Target, a bacterial cupin domain-containing protein: MGLVILEELPRIVIADGINGKAVTAGTMTVMHVNLDKGAIVPEHSHYHEQVVNVIEGELELTVDGEKFSLTAGKVMVLPPNIVHSGRAKTEVRVIDVFHPVREDFAGSDFGGYSQSDAD

Starting antibody Fv, numbered sequentially along each chain: VH: QVQLVQSGAEVKKPGASVKLSCKASGYTFTDYIIHWVRQAPGQSLEWLGWINPKTGSAQYSQKFQDRVTITRDTSARTSYMELSSLRSGDTAVYFCARDLSRDAPGLMGYWGKGTLVTVSS VL: DIQMTQSPDSLAVSLGERATINCKSSQSLYFLLVGKNYLAWYQQKPGQPPKVLIYWASTRASGVPDRFSASGSGTDFTLTISSLQAADVAVYYCHQFFSIPYTFGQGTKVEIK

Structure prediction before any mutation:
């Protein structure tokens, strides 16, 4: 596939104060996420490796119980199945990269594009 | 079977500190978060904090910010909770609890029987 | 902090009748990436620790009788005991595990009328 225009993608409500748009590639998902100040990502895990790229603001990320402050220029690599949570200390813009594809965001009604088996 | 065995009742005076223990058995101690929760007589439950036994990293309720310390000893498979500067309002039963499963992080599913701490002049 | 409010504070129900307890959170407990609400129901009998009955808003814990059921999403949740038995006399708490500090409702005391 090629050019994806974020403005044409459906807005996904992830949680209270957290919205995003999903770009589904062949083997990965790239989420463009906005968090309102004070928004919470609860404790969770998934089998996908995740890379958290904060573009703007401060995201307090808890990884396996340990707190990290992420701002622009800091990148967190989350191994598969690690328990993590987050708190937006300010309004936050983040790009999350997942491998393999997040199937829960794939499809015409939700994440935009259908994928062949990437796993 | 998962068991959490807590230390015995304590009677303390205002201003003192108390350190409670919670010995775990029946599972791999370092694989699950341990929570500490209290319940004053006739009141609801109040979460104090948790510890990751693998790393020793702890997080606390802001209400108990500088009075609570949660630690662990991995060789003894035991978590400890210390509450300092005790006051009469700290009289409560103190529970330790483990997550129910790794699939529901934060959900307390296995509980100790609790330790009564009484703070009186 | 997420506040949890239960209603009623106490409830007297005849044996075999339905008991209903409501719980409201001060913000949504739903998280899309898990697809679940971070809401649990606990039962506590005198002198005992709490026992989890329901988690993920509607999932019965192992060994919990099917007369216990629960529903709800977002901020509004309900626990139902379809046919009250003597063993069900207890205090019931809703509990959020969405954000620390994890918080509990004030409790609902269920008694036999």
């Amino acid at each position: 596939m090629g050019l994806v225009i974020l403005e044409e993608l459906p807005r996904i409500v992830i949680a209270d104060g957290i919205n995003g748009k999903a770009v589904t590639a062949g083997t990965m998902t790239v989420m463009h996420v906005n968090l309102d100040k004070g928004a919470i990502v609860p404790e969770h895990s998934h089998y996908h490796e995740q890379v958290v790229n904060v573009i703007e603001g401060e995201l307090e990320l808890t990884v396996d119980g340990e707190k990290f402050s992420l701002t622009a220029g800091k990148v967190m690599v989350l191994p598969p199945n690690i328990v993590h949570s987050g708190r937006a200390k300010t309004e936050v813009r983040v790009i999350d990269v997942f491998h393999p594809v997040r199937e829960d965001f794939a499809g015409s009604d939700f994440g935009g594009y259908s994928q062949s088996d990437a796993d | 079977q998962v068991q959490l065995v807590q230390s015995g009742a304590e009677v303390k005076k205002p201003g003192a500190s108390v350190k409670l223990s919670c010995k775990a058995s029946g599972y791999t101690f370092t694989d699950y978060i341990i929570h500490w929760v209290r319940q004053a007589p006739g009141q609801s439950l109040e979460w104090l904090g948790w510890i990751n036994p693998k790393t020793g990293s702890a997080q606390y309720s802001q209400k108990f910010q500088d009075r609570v310390t949660i630690t662990r000893d991995t060789s003894a498979r035991t978590s400890y909770m210390e509450l300092s500067s005790l006051r009469s309002g700290d009289t409560a039963v103190y529970f330790c609890a483990r997550d129910l499963s790794r699939d529901a992080p934060g959900l307390m599913g296995y509980w100790g029987k609790g330790t009564l701490v009484t703070v009186s002049s | 902090d997420i506040q949890m409010t239960q209603s009623p504070d106490s409830l007297a129900v005849s044996l075999g009748e339905r008991a209903t307890i409501n719980c409201k959170s001060s913000q949504s407990l739903y998280f899309l990436l898990v697809g679940k609400n971070y809401l649990a129901w606990y039962q506590q009998k005198p002198g005992q620790p709490p026992k989890v009955l329901i988690y993920w808003a509607s999932t019965r814990a192992s060994g919990v009788p099917d007369r216990f059921s629960a529903s709800g999403s977002g901020t509004d949740f309900t626990l139902t005991i379809s046919s009250l038995q003597a063993a069900d006399v207890a205090v019931y708490y809703c509990h959020q595990f969405f954000s620390i500090p994890y918080t509990f409702g004030q409790g609902t005391k269920v008694e036999i009328k």

All structures and binding outcomes below are computed predictions, with no experimental measurements behind them.

## Trial 1

Predicted affinity after placing tryptophan, leucine and glutamate in place of light-chain Tyr30, Phe31 and Ser99, respectively, was sharply reduced. No reliable pose emerged. In the starting design, Phe31 of CDR-L1 lay against the target's Ile14, Val41, Pro42 and His44, Ser99 met Ile40, and Tyr30 only grazed Ile14 and Ala15. Losing the ring may have mattered, but no substitution was isolated. The starting design remained the running best.

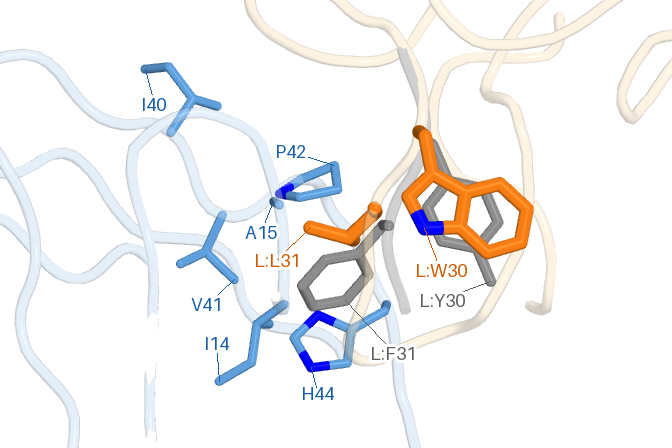
Light-chain Leu31 and Trp30 laid onto the earlier pose near target Ile14, Pro42 and His44, with old side chains gray, new ones orange and target residues blue. These views use one predicted model apiece and draw its polar contacts as dashes; the text counts only contacts that most of the models share.

## Trial 2

Modelled affinity with glutamine in place of heavy-chain Ser57, histidine in place of heavy-chain Gln59 and tyrosine in place of light-chain Gln27 turned out lower. In CDR-H2, position 57 shifted its hydrogen bond from the target's Gly65 backbone to that of Glu66, and position 59 lost its bond to Thr62. Tyr27 gained a bond to the target's Asp16 backbone and contact with Ile40, apparently without compensating.

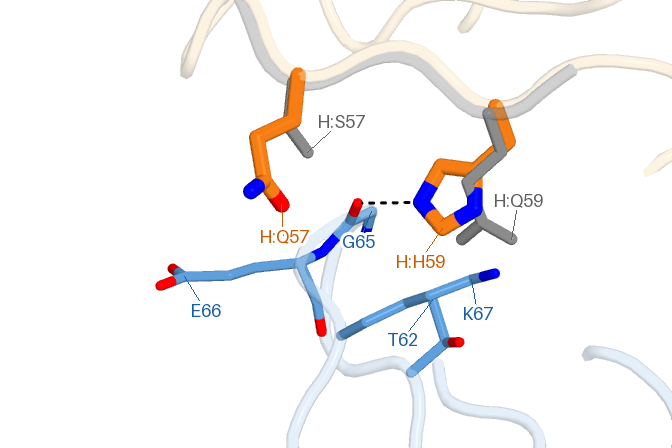
Heavy-chain His59 and Gln57 with target Thr62, Gly65, Glu66 and Lys67.

## Trial 3

Applied to the running best, alanine in place of heavy-chain Met108 was predicted to favor binding. Neither residue at this CDR-H3 position made steady contact with the target, so contacts did not explain the gain; an indirect effect on loop shape was possible. Ala108 was carried forward.

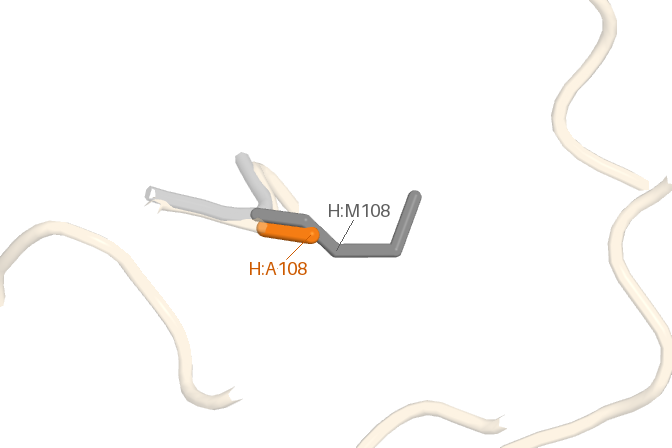
Alanine in place of heavy-chain Met108, with no target residue close enough to draw.

## Trial 4

In the model, histidine in place of both heavy-chain Gln59 and light-chain Ser99, with tryptophan in place of light-chain Phe31, appeared to compromise binding severely. The original residues had engaged the target's Thr62 and Lys67, Ile40, and the patch around Pro42, respectively. The variant had no dependable pose, leaving the cause unresolved.

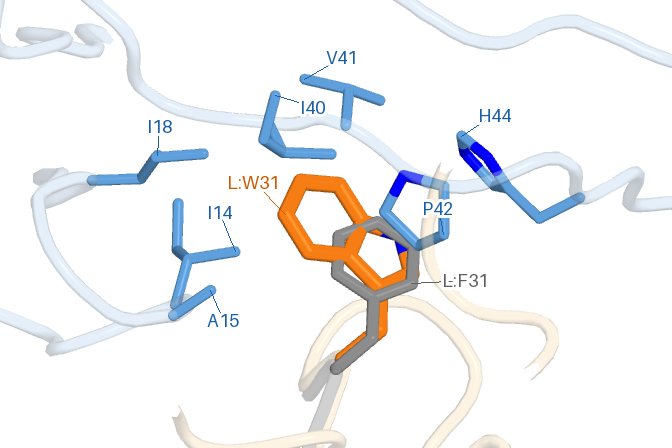
Light-chain Trp31 with target Ile14, Ile18, Val41, Pro42 and His44.

## Trial 5

The binder carrying histidine, isoleucine and glutamate in place of light-chain Phe31, Leu33 and Tyr102 was predicted to underperform the running best by a wide margin. It could not be placed with confidence. Besides removing the Phe31 ring, the substitutions altered Leu33, which had rested on the target's Ile14 and Phe105, and introduced a negative charge near the target's Glu43, where repulsion was plausible.

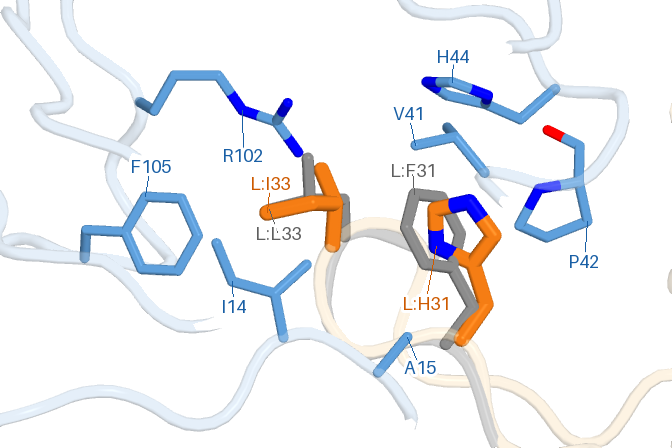
Light-chain Ile33 and His31 laid onto the earlier pose near target Ile14, His44 and Phe105.

## Trial 6

Predicted affinity after placing phenylalanine in place of light-chain Leu32 was reduced. The backbone hydrogen bond to the target's Ile14 and the packing against Ile14 and Phe105 persisted, and the ring also reached Ile12 and Phe110. These added contacts did not explain the decline, although a rigid ring may have fitted less comfortably than leucine.

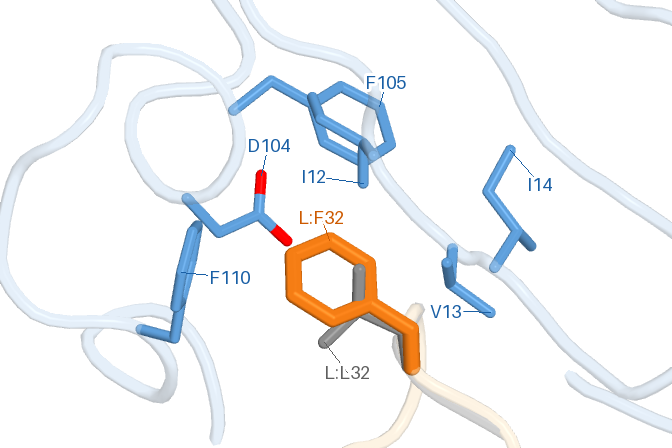
Light-chain Phe32 with target Ile12, Ile14, Phe105 and Phe110.

## Trial 7

Computed affinity with tryptophan in place of light-chain Tyr30 turned out essentially unchanged. Both rings merely brushed the target's Ile14 and Ala15, while light-chain Leu33 lost contact with Ile14. The substitution was not kept, and its neutrality pointed to the other substitutions as the likelier problem in trial 1.

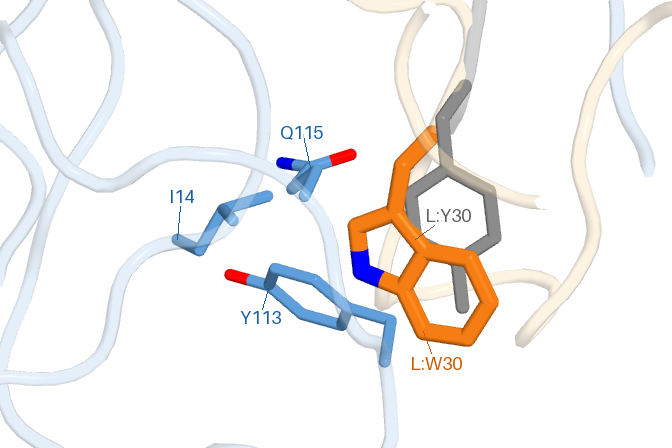
Light-chain Trp30 with target Ile14, Tyr113 and Gln115.

## Trial 8

Applied alone to the running best, histidine in place of light-chain Phe31 was predicted to disfavor binding strongly. No trustworthy pose remained. The smaller, polar ring probably could not replace phenylalanine against the largely nonpolar patch of target Ile14, Val41, Pro42 and His44. This substitution could by itself have accounted for trial 5.

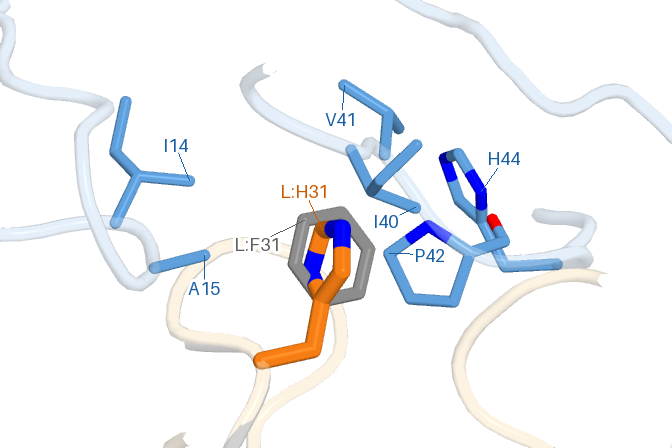
Light-chain His31 laid onto the earlier pose near target Ile14, Val41, Pro42 and His44.

## Trial 9

In the model, tyrosine in place of light-chain Gln27, with tryptophan in place of both light-chain Phe31 and Phe98, appeared to compromise binding greatly. Tyr27 bonded to the target's Asp16 backbone, both tryptophans added contact with Ala15, and Trp31 also reached Ile18. Heavy-chain Gln59 lost its bond to the target's Thr62. Crowding was possible, since both enlarged rings shared the surface around Pro42.

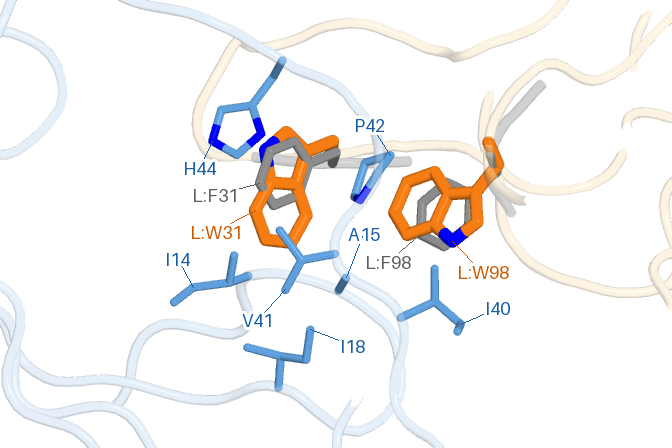
Light-chain Trp31 and Trp98 with target Ala15, Ile18, Ile40 and Pro42.

## Trial 10

The binder carrying aspartate in place of heavy-chain Thr55 and tyrosine in place of both light-chain Phe31 and Ser99 fell far below the running best in predicted binding. Tyr31 kept the old contacts and added the target's Ala15, and Tyr99 still met Ile40. Position 55 traded slight contact with the target's Asp64 for Glu66. An acid beside these acidic residues, or a hydroxyl in the nonpolar patch, may have been costly.

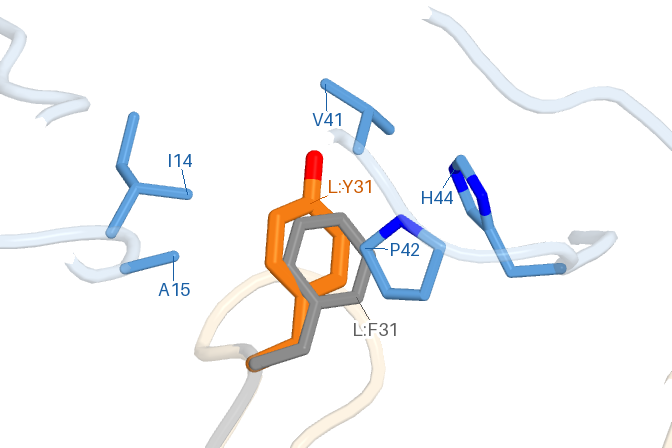
Light-chain Tyr31 with target Ile14, Ala15, Val41, Pro42 and His44.

## Trial 11

Predicted affinity after placing tryptophan in place of light-chain Leu33 was about the same. The indole retained contact with the target's Ile14 and Phe105 and extended to Met31, Val33, Asp96 and Phe98. The backbone bond to Arg102 survived, while heavy-chain Gln59 lost its bond to Thr62. The site evidently had room for bulk without rewarding it, and Leu33 was retained.

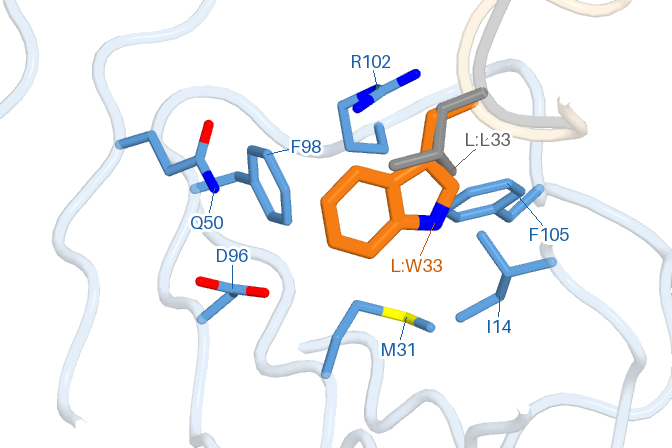
Light-chain Trp33 with target Ile14, Met31, Asp96, Phe98 and Phe105.

## Trial 12

Modelled affinity with proline in place of heavy-chain Ile33, lysine in place of heavy-chain Asn52 and alanine in place of light-chain Ser99 turned out higher. Asn52 had hydrogen-bonded to the target's Asp64; Lys52 instead formed a salt bridge with Glu43 and lay against Gly65. Ala99 kept the Ile40 contact, and position 33 in CDR-H1 still had no steady target contact. Elsewhere, heavy-chain Ser57 and light-chain Gln27 settled against the target's Gly65 and Asp16, while heavy-chain Gln59 lost its Thr62 bond and light-chain Leu33 its Ile14 contact. Charge complementarity was a plausible explanation, but no substitution was isolated. All three were carried forward.

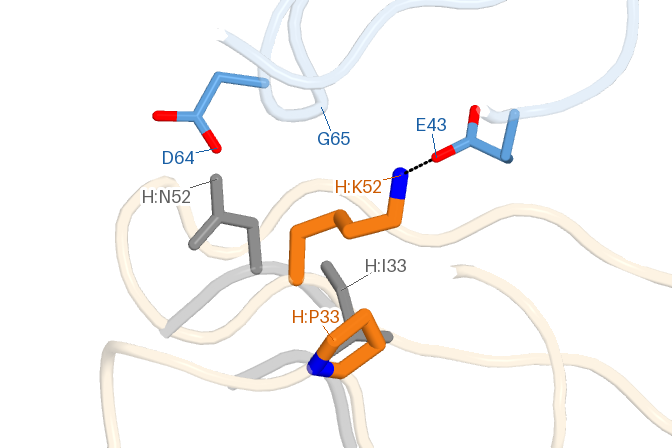
Heavy-chain Lys52 and Pro33 with target Glu43, Asp64 and Gly65.

## Trial 13

Applied to the running best, tyrosine in place of heavy-chain Trp50, with tryptophan and valine in place of light-chain Phe31 and Leu33, was predicted to disfavor binding heavily. Tyr50 and Trp31 gained hydrogen bonds to the target's Glu43 and His44, respectively, while the shorter Val33 left Phe105 for His44. The new polar contacts may not have offset disturbed nonpolar packing.

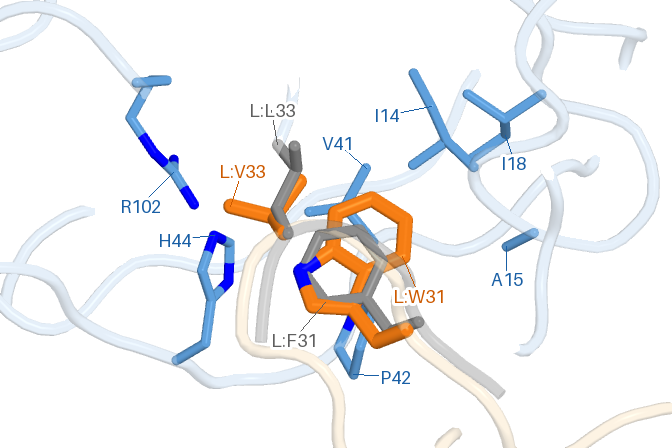
Light-chain Trp31 and Val33 with target Ile14, Pro42, His44 and Arg102.

## Trial 14

In the model, isoleucine in place of both light-chain Tyr30 and Phe98, with serine in place of light-chain Tyr38, appeared to compromise binding drastically. No credible pose was found. Tyr38 and Phe98 had both covered the target's Pro42, and Tyr38 had bonded to the Glu43 backbone. Smaller side chains probably could not sustain these interactions.

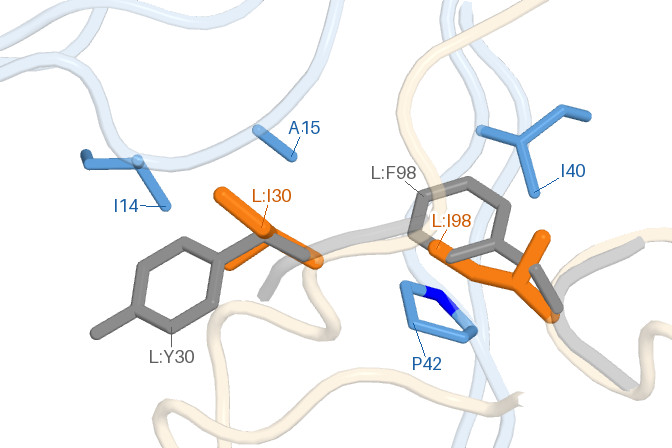
Light-chain Ile98 and Ile30 laid onto the earlier pose near target Ile14, Ala15, Ile40 and Pro42.

## Trial 15

The binder carrying tyrosine in place of light-chain Phe98 roughly matched the running best in predicted binding. This CDR-L3 ring still lay on the target's Ile40 and Pro42 and added a hydrogen bond to the Ile40 backbone. That bond may only have repaid the cost of removing water from the hydroxyl. Phe98 was retained.

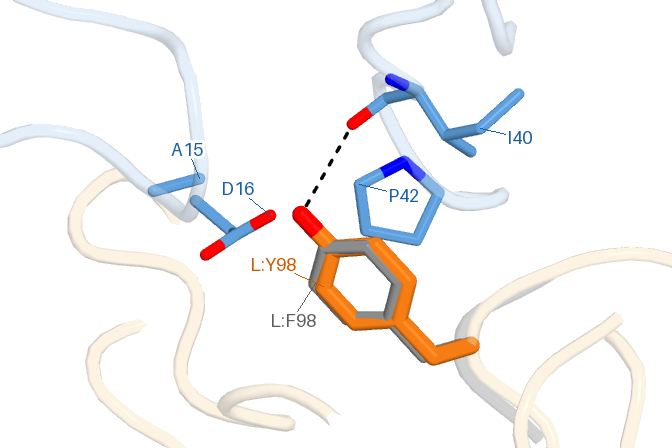
Light-chain Tyr98 with target Ala15, Asp16, Ile40 and Pro42.

## Trial 16

Predicted affinity after placing arginine in place of light-chain Tyr30 was reduced. Contact with the target's Ile14 and Ala15 stayed marginal and did not explain the loss. Since tryptophan had been tolerated, an aromatic ring here may have helped support CDR-L1.

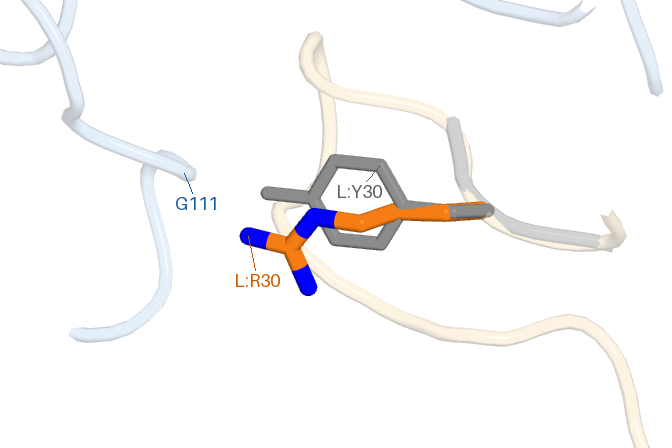
Light-chain Arg30 with target Gly111.

## Trial 17

Computed affinity with serine in place of heavy-chain Pro105, and tyrosine and isoleucine in place of light-chain Phe31 and Leu33, turned out lower. Ser105 in CDR-H3 only skimmed the target's Glu43 and Val83, which proline had pressed against. Tyr31 added contact with the target's Ala15, and Ile33 with Ile14. Looser CDR-H3 packing or the added hydroxyl at position 31 could have been responsible.

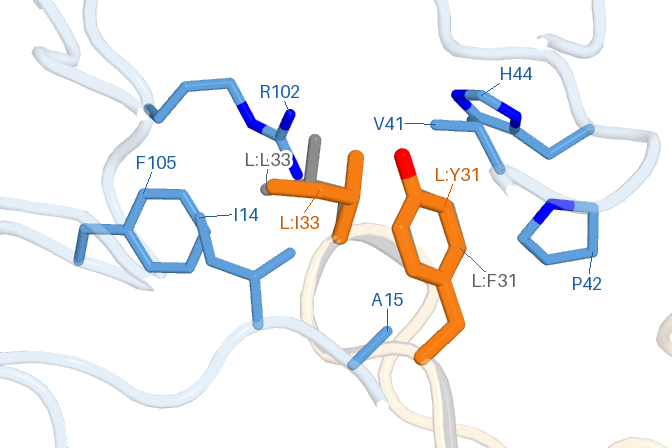
Light-chain Tyr31 and Ile33 with target Ile14, Ala15, Pro42 and Phe105.

## Overall best design

The trial 12 design, with heavy-chain Pro33, Lys52 and Ala108 and light-chain Ala99, was the best overall. Its predicted binding far exceeded that of the start, and its interface was modelled with confidence.

Final sequence: VH: QVQLVQSGAEVKKPGASVKLSCKASGYTFTDYPIHWVRQAPGQSLEWLGWIKPKTGSAQYSQKFQDRVTITRDTSARTSYMELSSLRSGDTAVYFCARDLSRDAPGLAGYWGKGTLVTVSS VL: DIQMTQSPDSLAVSLGERATINCKSSQSLYFLLVGKNYLAWYQQKPGQPPKVLIYWASTRASGVPDRFSASGSGTDFTLTISSLQAADVAVYYCHQFFAIPYTFGQGTKVEIK

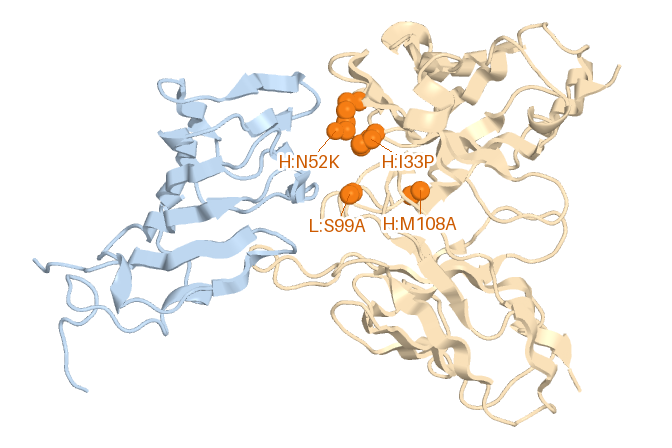
The final complex, with the target pale blue, the binder pale orange and side chains differing from the start as orange spheres.

## What the predictions favored

The predictions favored nonpolar light-chain packing on the target's Ile14, Phe105 and Ile40 to His44 segment. Phe31 appeared central, as every variant replacing it fared worse, although only histidine was tested alone. Leucine was preferred to phenylalanine at position 32, while position 33 accepted leucine or tryptophan. Aromatic rings suited positions 30, 38 and 98, and a small alanine sufficed at 99.

On the heavy chain, the best design met the target's acidic residues with positive charge, pairing Lys52 with Glu43 and Lys54 with Asp64. Trp50 and Pro105 also packed against Glu43, and alanine was preferred to methionine at 108, away from the target.

The predictions argued against replacing light-chain Phe31, placing arginine at light-chain position 30 and, less certainly, shrinking the rings around the target's Pro42 or adding acids near Glu43 and Asp64. Extra bulk or an extra hydrogen bond did not by itself improve predicted binding.